# Shaping a minibinder against a bacterial metallophosphoesterase

The starting design was a helical minibinder of 92 residues, modelled against a bacterial metallophosphoesterase.

Target: MWMRRSLIAAGILGASSGAYGFGYSPTSGPAVARYALTPAGWPPGLRVRIAVLADLHAGAPLMTAERVAGIVDATNALTPDMVLLLGDYGPVSLLVRAPYRPAEIAPILGRLRAPLGRFCVSGNHDWWEDPEVMARRSREPEWLRQLRIAGIRPLQNAATRLPQGFWIAGIDSQIAYQWNRGADDLPGALAAITDDAPVILMAHEPDIFATMPDRVALTLCGHTHGGQVRILGYSPRVPSRYGNRYAYGLVEEGRRRLIVSGGLGTSKIPVRFGVPPEIVEVTLG

Starting binder: MTEYLKKDIVFVFKKMVEALENMGELTDDEKKVYEILKDFLDKYEGGMSFDEAYDEFYDKLHADPAYVLVFIMLYFQLDPNIDEEFHEELYQ

Folding the sequences together gives this model.
Amino acid sequence: MWMRRSLIAAGILGASSGAYGFGYSPTSGPAVARYALTPAGWPPGLRVRIAVLADLHAGAPLMTAERVAGIVDATNALTPDMVLLLGDYGPVSLLVRAPYRPAEIAPILGRLRAPLGRFCVSGNHDWWEDPEVMARRSREPEWLRQLRIAGIRPLQNAATRLPQGFWIAGIDSQIAYQWNRGADDLPGALAAITDDAPVILMAHEPDIFATMPDRVALTLCGHTHGGQVRILGYSPRVPSRYGNRYAYGLVEEGRRRLIVSGGLGTSKIPVRFGVPPEIVEVTLG
Amino acid sequence: MTEYLKKDIVFVFKKMVEALENMGELTDDEKKVYEILKDFLDKYEGGMSFDEAYDEFYDKLHADPAYVLVFIMLYFQLDPNIDEEFHEELYQ
């Protein structure tokens, strides 16, 4: 055990030194990770371009408010039809210097432009860091409240039908209260769906995909940061019960499709190697 | 900084100190990081505000890039379940 952890630590140290000393992979302008697919039952002739932002973790020195604004500009430059925000908006780093309050960042995100709508879900940290929801005095995390005020619609175990002939759904964090006790209610979200139009579902954690019904054509997730360190398609440390299976990218299981974003910020340690910050662009059609 | 994040930082720093105390012979950089972490915990637990103690910690750790690298390496040597452990302790 000690020898294996030392070998992993040595590899991470090499990546950290390069990233830290040469202007960080975490501070470069975001890459655009592009996917194209036709969900089951997709309306013929409909093309929808979705920009997906995940795991922002706003907080100086790495994810400054200025950098968040730059990400908004980069996203708008893609001219997406729709923007989806997948949770974990606030700082989690052990080395954060200037954390931001939701009211400081949400208005910046409110500048995102998407003619078909802007929607969001919460991540686990949006619950854990909010004493009102953790004490069960509220079910709306402050980050979602501020995003709603900024014009970005939260979907908390809910679904909405677009006139173009598809549904956007969202569930709350699967570990909102504890690792085995979430605030998610997938059956409740799906119960709001009244026809056979395809369903695109937002879920912060990818673990729900293991039991996702065929009714959901595409699941969009974040949370893992692609493991933050990823070497030749392998991430040594993935915050998922399924490890590398749901760590990053497009996953196909039967008729079900999952896309796991590598995210924009970093988790507790400000390191990225092999998984640069990314905006995900999904073209459905 | 939220109360959750402050408690998380304190919890993880305590685990880092414990790990360093249970290691064999420390390098000079590891000894320095140990001193920096202990100084933070002693000051905070002795009544200094979190923000003041953390700002001092942050400046001391960033005085040398080697200290930041040791800190990062130390985190990855901790139990990979540390986040779950913290959450269970916080919300039992």
């Amino acid at each position: 055990m000690w020898m294996r952890r030392s070998l992993i630590a040595a590899g991470i140290l090499g990546a950290s030194s390069g990233a830290y000393g040469f202007g960080y992979s975490p501070t470069s302008g975001p890459a655009v990770a592009r996917y194209a697919l036709t969900p089951a039952g997709w309306p013929p002739g409909l093309r929808v371009r979705i920009a997906v932002l995940a795991d922002l973790h706003a907080g100086a020195p790495l994810m400054t408010a200025e950098r968040v604004a730059g990400i908004v500009d980069a996203t708008n430059a893609l001219t997406p039809d729709m923007v989806l925000l997948l949770g974990d908006y606030g700082p989690v780093s052990l080395l954060v210097r200037a954390p931001y309050r939701p009211a400081e960042i949400a208005p910046i995100l409110g500048r995102l432009r998407a003619p078909l709508g802007r929607f969001c879900v919460s991540g686990n940290h949006d619950w854990w860091e909010d004493p009102e929801v953790m004490a069960r005095r509220s079910r709306e995390p402050e980050w979602l409240r501020q995003l709603r005020i900024a014009g970005i619609r939260p979907l908390q175990n809910a679904a909405t039908r677009l006139p173009q002939g598809f549904w956007i759904a969202g569930i709350d964090s699967q570990i909102a209260y504890q690792w085995n006790r979430g605030a998610d209610d997938l059956p409740g979200a799906l119960a709001a769906i009244t026809d056979d139009a395809p369903v695109i579902l937002m879920a912060h954690e990818p673990d729900i995909f293991a039991t996702m019904p065929d009714r959901v054509a595409l699941t969009l997730c974040g949370h893992t940061h692609g493991g933050q360190v990823r070497i030749l398609g392998y991430s040594p440390r993935v915050p998922s019960r399924y490890g590398n299976r749901y760590a990053y990218g497009l996953v196909e299981e039967g008729r079900r499709r999952l896309i796991v974003s590598g995210g924009l910020g970093t988790s507790k340690i400000p390191v990225r190697f092999g998984v640069p910050p990314e905006i995900v662009e999904v073209t459905l059609g | 900084m939220t109360e959750y994040l402050k408690k998380d930082i304190v919890f993880v720093f305590k685990k880092m100190v414990e790990a360093l105390e249970n290691m064999g012979e420390l390098t000079d950089d590891e000894k320095k990081v140990y001193e920096i972490l202990k100084d933070f915990l002693d000051k905070y637990e002795g009544g200094m505000s979190f923000d003041e103690a953390y700002d001092e910690f942050y400046d001391k750790l960033h005085a040398d890039p080697a200290y930041v690298l040791v800190f990062i390496m130390l985190y990855f040597q901790l139990d990979p379940n540390i986040d779950e452990e913290f959450h269970e302790e916080l919300y039992q």

Binder helices 1, 3 and 4 gathered around a hydrophobic target loop containing Leu94, Leu95 and Val96. Salt bridges flanked this patch, from binder Asp55 and Asp59 to target Arg97 and from binder Asp8 and Asp83 to target Lys268. Helix 4 also covered target Ile269, while helix 5 lay against target Trp128 and Trp179.

All structures and outcomes were computed rather than measured, with binding assessed by scoring the interface of each predicted complex. Each mutant was made from, and compared with, the best design so far, called the baseline. Throughout, replaced residues belong to the binder and their contact partners to the target.

## 1. Leu61 to Arg and Glu84 to Ile

Leu61 in helix 3 rested on target Leu95, and Glu84 in helix 5 on Trp179. The mutant was far inferior by the score. It could not be placed reliably on the target, so its contacts were unknown. A charge beside the hydrophobic loop may have been costly, although the two replacements were not separated.

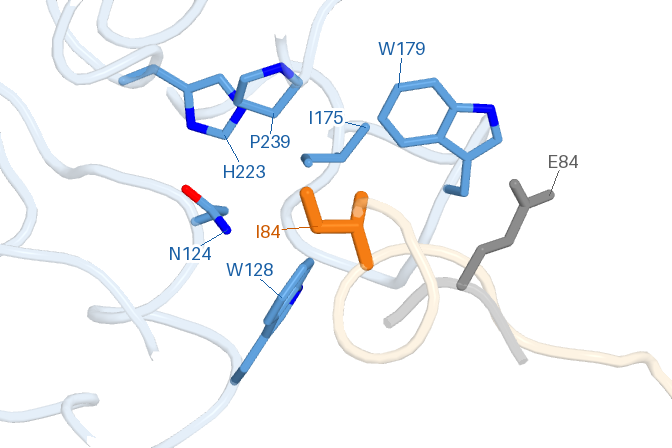
Glu84 to Ile, with the old side chain gray, the new one orange and target residues, including Trp128 and Trp179, blue. These views use one predicted model apiece and draw its polar contacts as dashes; the description keeps to bonds found in a majority of the models.

## 2. Tyr4 to Trp and Leu69 to Tyr

Tyr4 in helix 1 touched target Trp128 and Glu129, while Leu69 in helix 4 touched Leu13 and Ser16. Predicted binding hardly changed. Trp4 additionally reached His125, but Tyr69 kept only Leu13, and binder His87 lost its hydrogen bond to the Tyr177 backbone. Gains and losses may have cancelled.

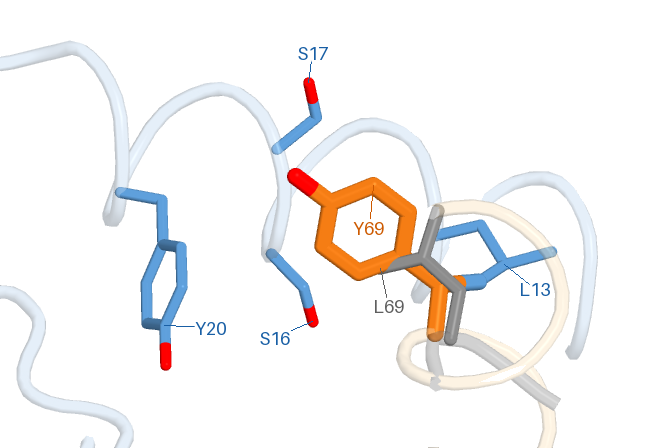
Leu69 to Tyr, with target Leu13, Ser16, Ser17 and Tyr20.

## 3. Met1 to Arg and Glu84 to Gln

The terminal Met1 lay against target Val96, and Glu84 against Trp179. By the score, this mutant was level with the baseline. Arg1 touched Pro99 and hydrogen-bonded to the backbone of Val96 and Arg97, perhaps merely replacing bonds to water. Gln84 stayed on Trp179, suggesting that this contact needed no negative charge.

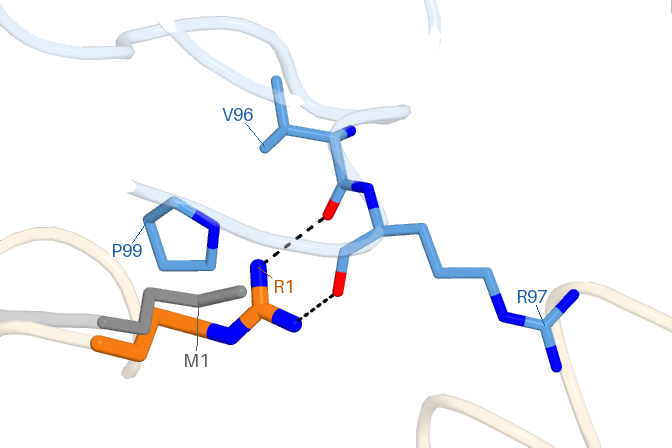
Met1 to Arg, with target Val96, Arg97 and Pro99.

## 4. Leu61 to Tyr and Asp83 to Trp

Leu61 contacted target Leu95, and Asp83 in helix 5 formed a salt bridge with Lys268. The result was a much poorer predicted binder, with no dependable docked arrangement. Tryptophan could not supply the salt bridge, and tyrosine may have crowded Leu95. Either could explain the loss.

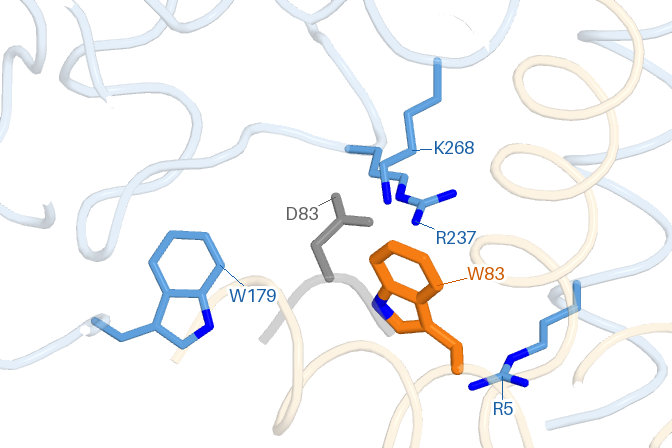
Asp83 to Trp, laid onto the baseline pose, with target Arg5, Trp179, Arg237 and Lys268.

## 5. Leu5 to Tyr and Gln77 to Asp

Leu5 in helix 1 touched target Val92, and the backbone of Gln77 in helix 4 hydrogen-bonded to target Arg5. This pair was inferior by the score. Tyr5 spread over Pro91, Val92, Ser93 and Val96 and bonded to the Ser93 backbone, while Asp77 formed a salt bridge with Arg5. However, binder Thr2 lost its packing against Glu129, and Ile9 against Leu94, so the large ring may have displaced helix 1.

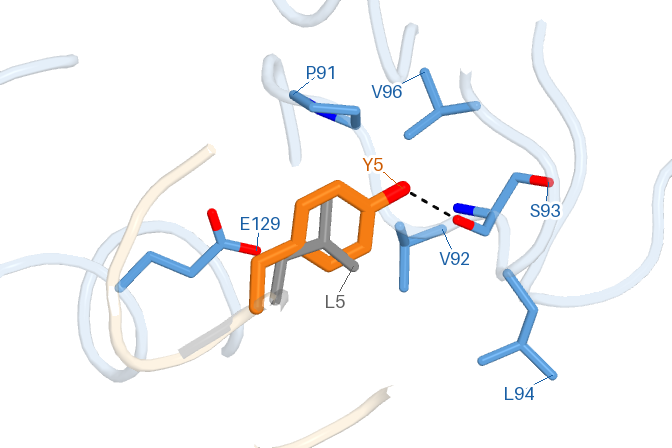
Leu5 to Tyr, with target Pro91 through Leu94, Val96 and Glu129.

## 6. Ile82 to Leu and Glu84 to Arg

In helix 5, Ile82 only grazed target Arg237, while Glu84 leaned on Trp179. The mutant was a comparable predicted binder. Leu82 made no lasting contact, and Arg84 remained on Trp179. Reversing the charge was probably tolerated because either side chain can lay its methylene groups against a ring.

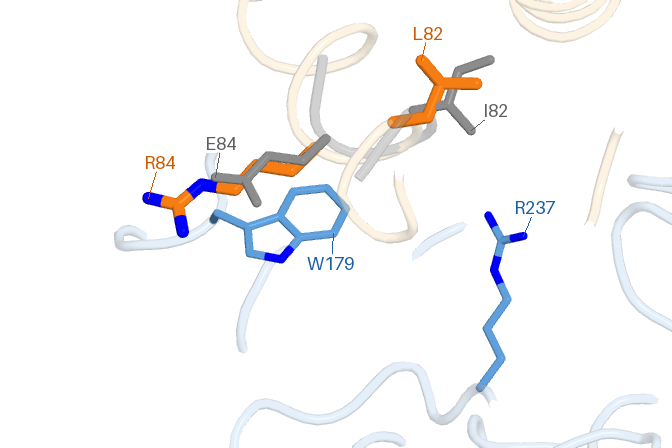
Glu84 to Arg and Ile82 to Leu, with target Trp179 and Arg237.

## 7. Phe13 to Arg and Phe71 to Gly

Phe13 in helix 1 brushed target Leu94, whereas Phe71 in helix 4 packed against Leu94, Leu95 and Ile269. Replacing both gave a poorer predicted binder. Arg13 hydrogen-bonded to the Leu94 backbone, but Gly71 made no stable contact, and binder Phe57 and Leu61 came off Leu95. Removing the ring plausibly loosened the hydrophobic cluster, and glycine also tends to destabilize helices.

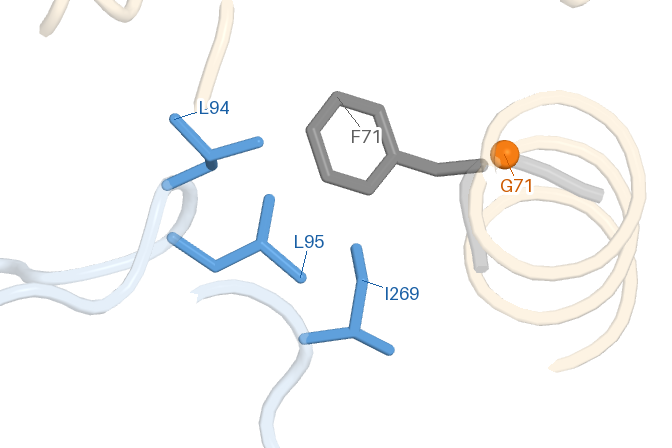
Phe71 to Gly, with target Leu94, Leu95 and Ile269.

## 8. Phe76 to Leu and Tyr91 to His

Phe76 in helix 4 touched target Ile12, Arg237 and Ile269. Tyr91 in helix 5 touched Met134 and hydrogen-bonded with Trp128 and Gln178. The score was essentially unchanged. Leu76 kept Ile269, and the backbones of binder residues 76 and 78 bonded to Arg237. His91 retained only packing against Gln178, a loss that may have offset those bonds.

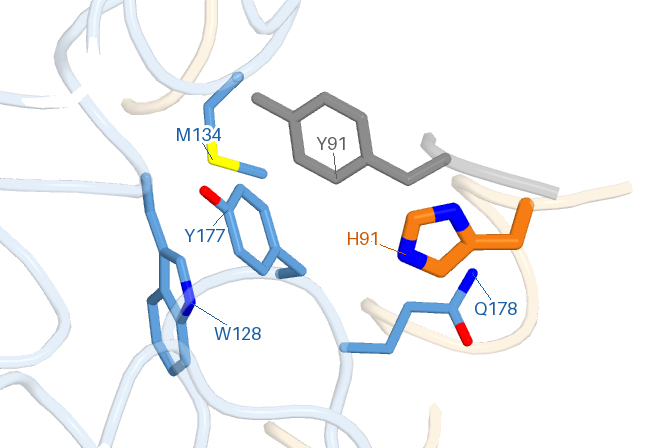
Tyr91 to His, with target Trp128, Met134, Tyr177 and Gln178.

## 9. Leu5 to His and Phe76 to Leu

Leu5 sat on target Val92, and Phe76 on Ile12, Arg237 and Ile269. This mutant was a better predicted binder and became the baseline.

His5 packed against Pro91 and Val92 and hydrogen-bonded to the backbone of Val92 and Ser93. Leu76 stayed on Ile269, and the backbone bonds to Arg237 appeared again. Histidine may have been compact enough to bond to the loop without the displacement suspected for tyrosine, though neither replacement was tested alone.

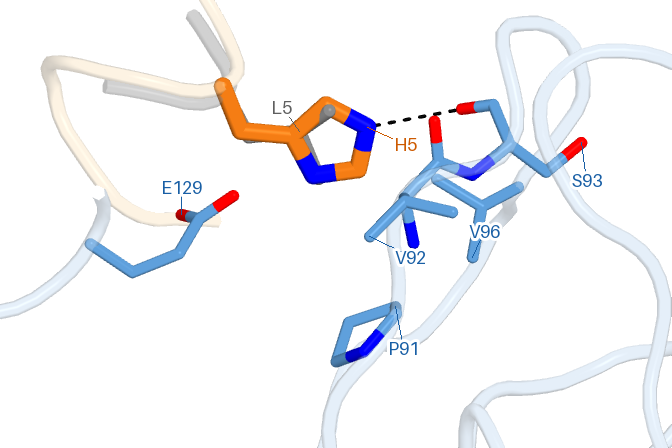
Leu5 to His, with target Pro91, Val92, Ser93, Val96 and Glu129.

## 10. Leu69 to Ala and Leu76 to Met

In the new baseline, Leu69 had no persistent partner, while Leu76 engaged target Arg237 and Ile269. The mutant was neither superior nor inferior by the score. Ala69 remained unengaged, and Met76 reproduced the leucine's contacts. Either aliphatic side chain apparently covered Ile269 while letting the backbone reach Arg237.

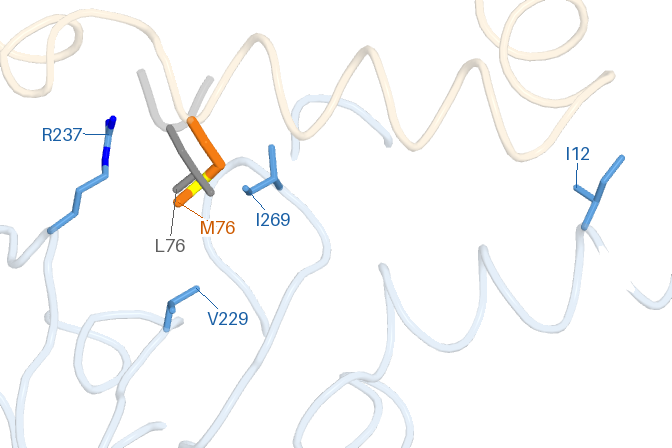
Leu76 to Met, with target Ile12, Val229, Arg237 and Ile269.

## 11. Glu30 to Gln and Phe71 to Ile

Glu30 in helix 2 scarcely reached target Arg5, and Phe71 lay on Leu94 and Leu95. Predicted binding stayed about the same. Gln30 had no steady partner, and Ile71 only skimmed Leu95. Unlike the glycine mutant, this one preserved the neighbouring contacts, so isoleucine may have supplied enough bulk to support the cluster.

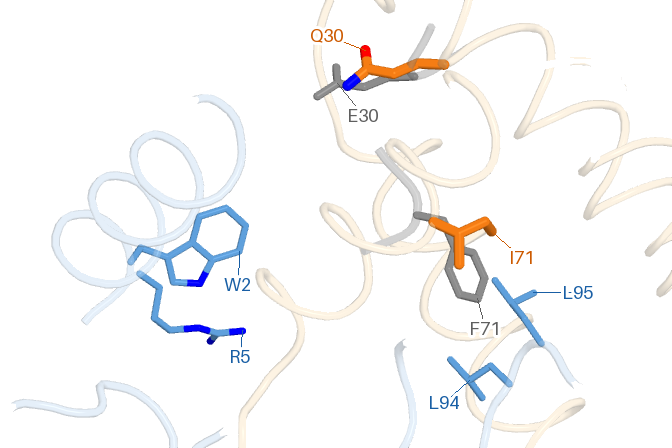
Phe71 to Ile and Glu30 to Gln, with target Trp2, Arg5, Leu94 and Leu95.

## 12. Gly24 to Thr and Phe71 to Trp

Gly24 occupied a loop without regular target contact, while Phe71 faced target Leu94 and Leu95. By the score the mutant was far inferior, and its placement was uncertain. Tryptophan may have overfilled the cluster, or threonine may have strained a loop that relied on glycine's flexibility.

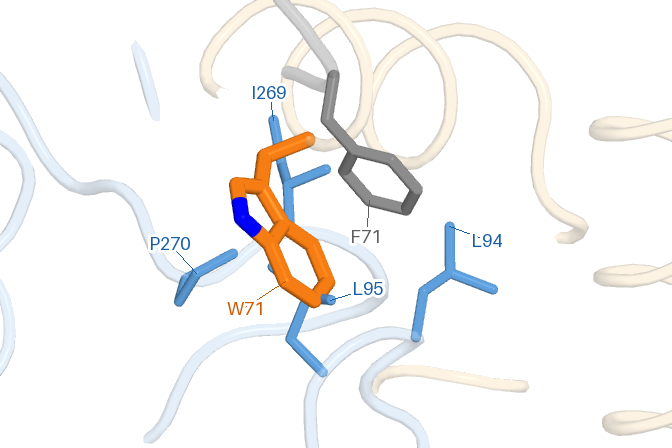
Phe71 to Trp, laid onto the baseline pose, with target Leu94, Leu95, Ile269 and Pro270.

## 13. Ile72 to Ser and His87 to Gln

Ile72 in helix 4 contacted target Phe22, Ile269, Pro270 and Val271. His87 in helix 5 touched Trp128 and Trp179. The mutant proved superior by the score, and both replacements were carried forward.

Ser72 kept only Ile269. Gln87 packed against Trp128 and Gln178 and hydrogen-bonded to the Trp179 backbone. Binder Pro80, Asp83 and Tyr91 gained packing against Arg237, Trp128 and Gln178, respectively. Helix 5 seemed to settle more closely, through the flexible amide, the smaller residue at 72, or both.

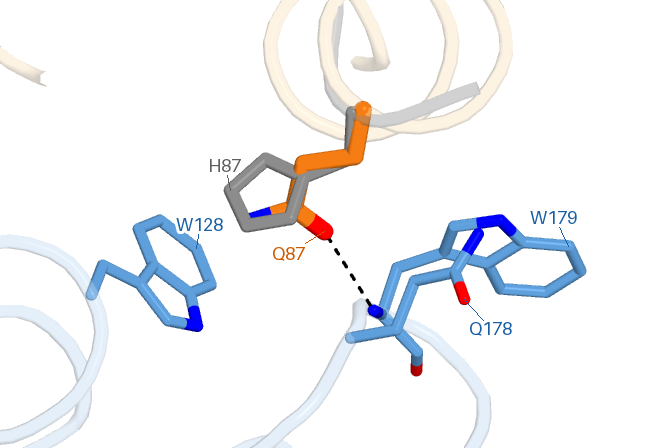
His87 to Gln, with target Trp128, Gln178 and Trp179.

## 14. Met73 to Leu and Asp83 to Glu

Met73 in helix 4 made glancing contact with target Leu7, while Asp83 touched Trp128 and paired with Lys268. The outcome was an equivalent predicted binder. Leu73 found no consistent partner, and Glu83 kept both interactions, suggesting that charge mattered more than length there.

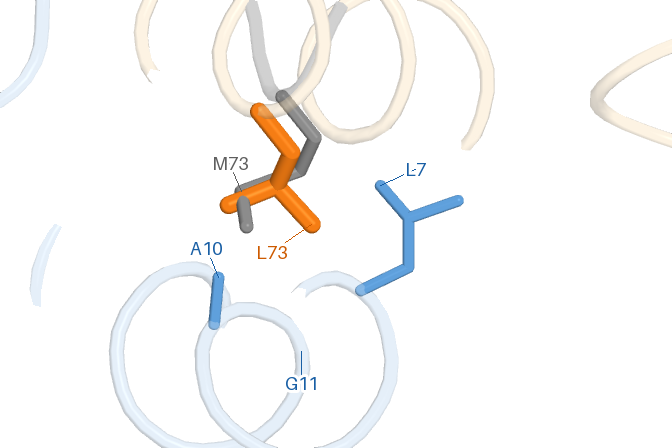
Met73 to Leu, with target Leu7, Ala10 and Gly11.

## 15. Glu25 to Lys and Glu88 to Arg

The loop residue Glu25 lacked a stable contact, whereas Glu88 in helix 5 both touched and hydrogen-bonded to target Trp179. The score showed little difference. Lys25 just reached Arg4, and Arg88 kept the packing without the hydrogen bond, which therefore seemed dispensable.

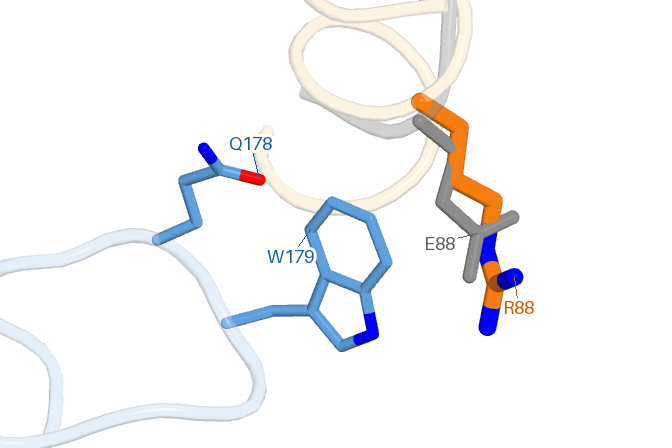
Glu88 to Arg, with target Gln178 and Trp179.

## 16. His5 to Leu and Gln87 to His

Both replacements restored starting residues. His5 had touched target Pro91 and Val92 and bonded to the Ser93 backbone, while Gln87 had touched Trp128 and Gln178 and bonded to the Trp179 backbone. The reversion was a poorer predicted binder.

Leu5 retained only Val92. His87 touched both tryptophans and bonded to the Tyr177 backbone instead, and binder Asp83 and Tyr91 lost their packing against Trp128 and Gln178. Since Ser72 and Leu76 remained, at least one of His5 and Gln87 appeared to contribute in its own right.

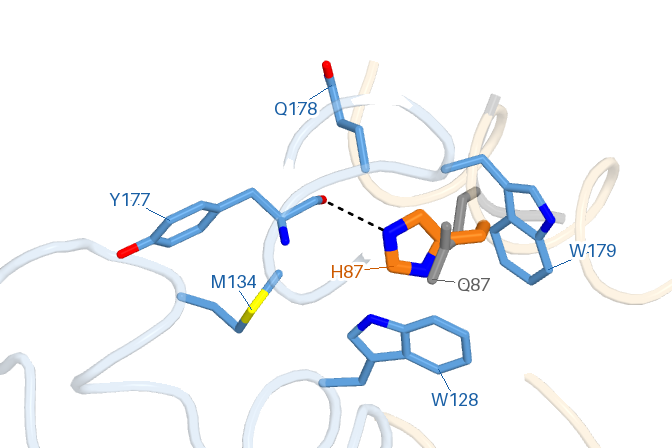
Gln87 to His, with target Trp128, Met134 and Tyr177 through Trp179.

## 17. Ser72 to Tyr and Glu84 to Phe

Ser72 touched target Ile269, and Glu84 touched Trp179. The mutant roughly matched the baseline by the score. Tyr72 reached Phe22, Leu95, Ile269 and Pro270, and Phe84 stayed on Trp179. Binder Pro80 and Asp83 lost their packing against Arg237 and Trp128, possibly cancelling the benefit of the added surface.

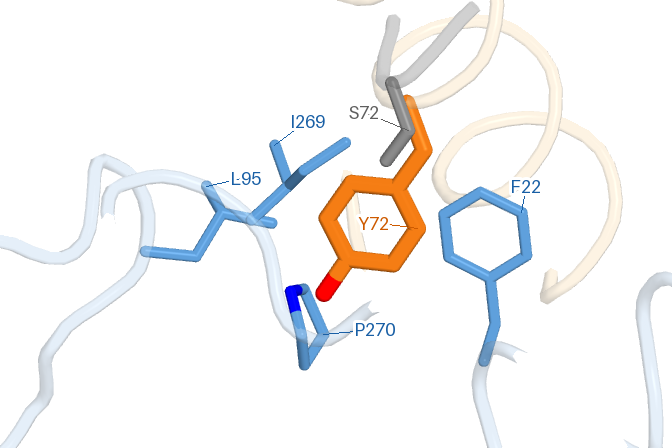
Ser72 to Tyr, with target Phe22, Leu95, Ile269 and Pro270.

## What the target wanted from a binder

The best design was mutant 13, a far better predicted binder than the start, with a confidently modelled interface. It carried Leu5 to His, Ile72 to Ser, Phe76 to Leu and His87 to Gln.

Final binder: MTEYHKKDIVFVFKKMVEALENMGELTDDEKKVYEILKDFLDKYEGGMSFDEAYDEFYDKLHADPAYVLVFSMLYLQLDPNIDEEFQEELYQ

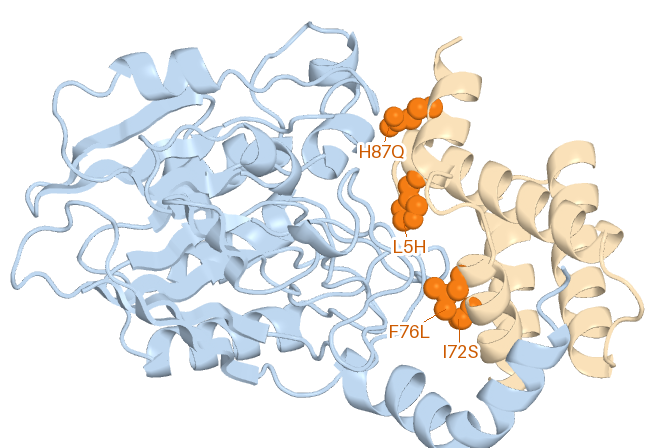
The final complex, with the target pale blue, the binder pale orange and side chains that differ from the start as orange spheres.

The predictions favored a hydrophobic cradle for target Leu94 and Leu95, built from binder Ile9, Val12, Phe57, Tyr58, Leu61, Phe71 and Tyr75. Around it, acidic residues at binder positions 55 and 59 met Arg97, and those at 8 and 83 met Lys268.

They also favored polar side chains that reached the backbone of target loops, namely histidine at 5 and glutamine at 87, along with leucine or methionine at 76, whose backbone bonded to Arg237. Serine sufficed at 72, and position 84 accepted varied side chains against Trp179.

Because replacements came in pairs, the cautions remained inferences. The predictions argued against arginine or tyrosine at 61, glycine or tryptophan at 71, tyrosine at 5, and a bulky aromatic in place of the acid at 83. Extra contacts alone did not ensure better predicted binding, and the favored designs added backbone hydrogen bonds while keeping the hydrophobic cradle intact.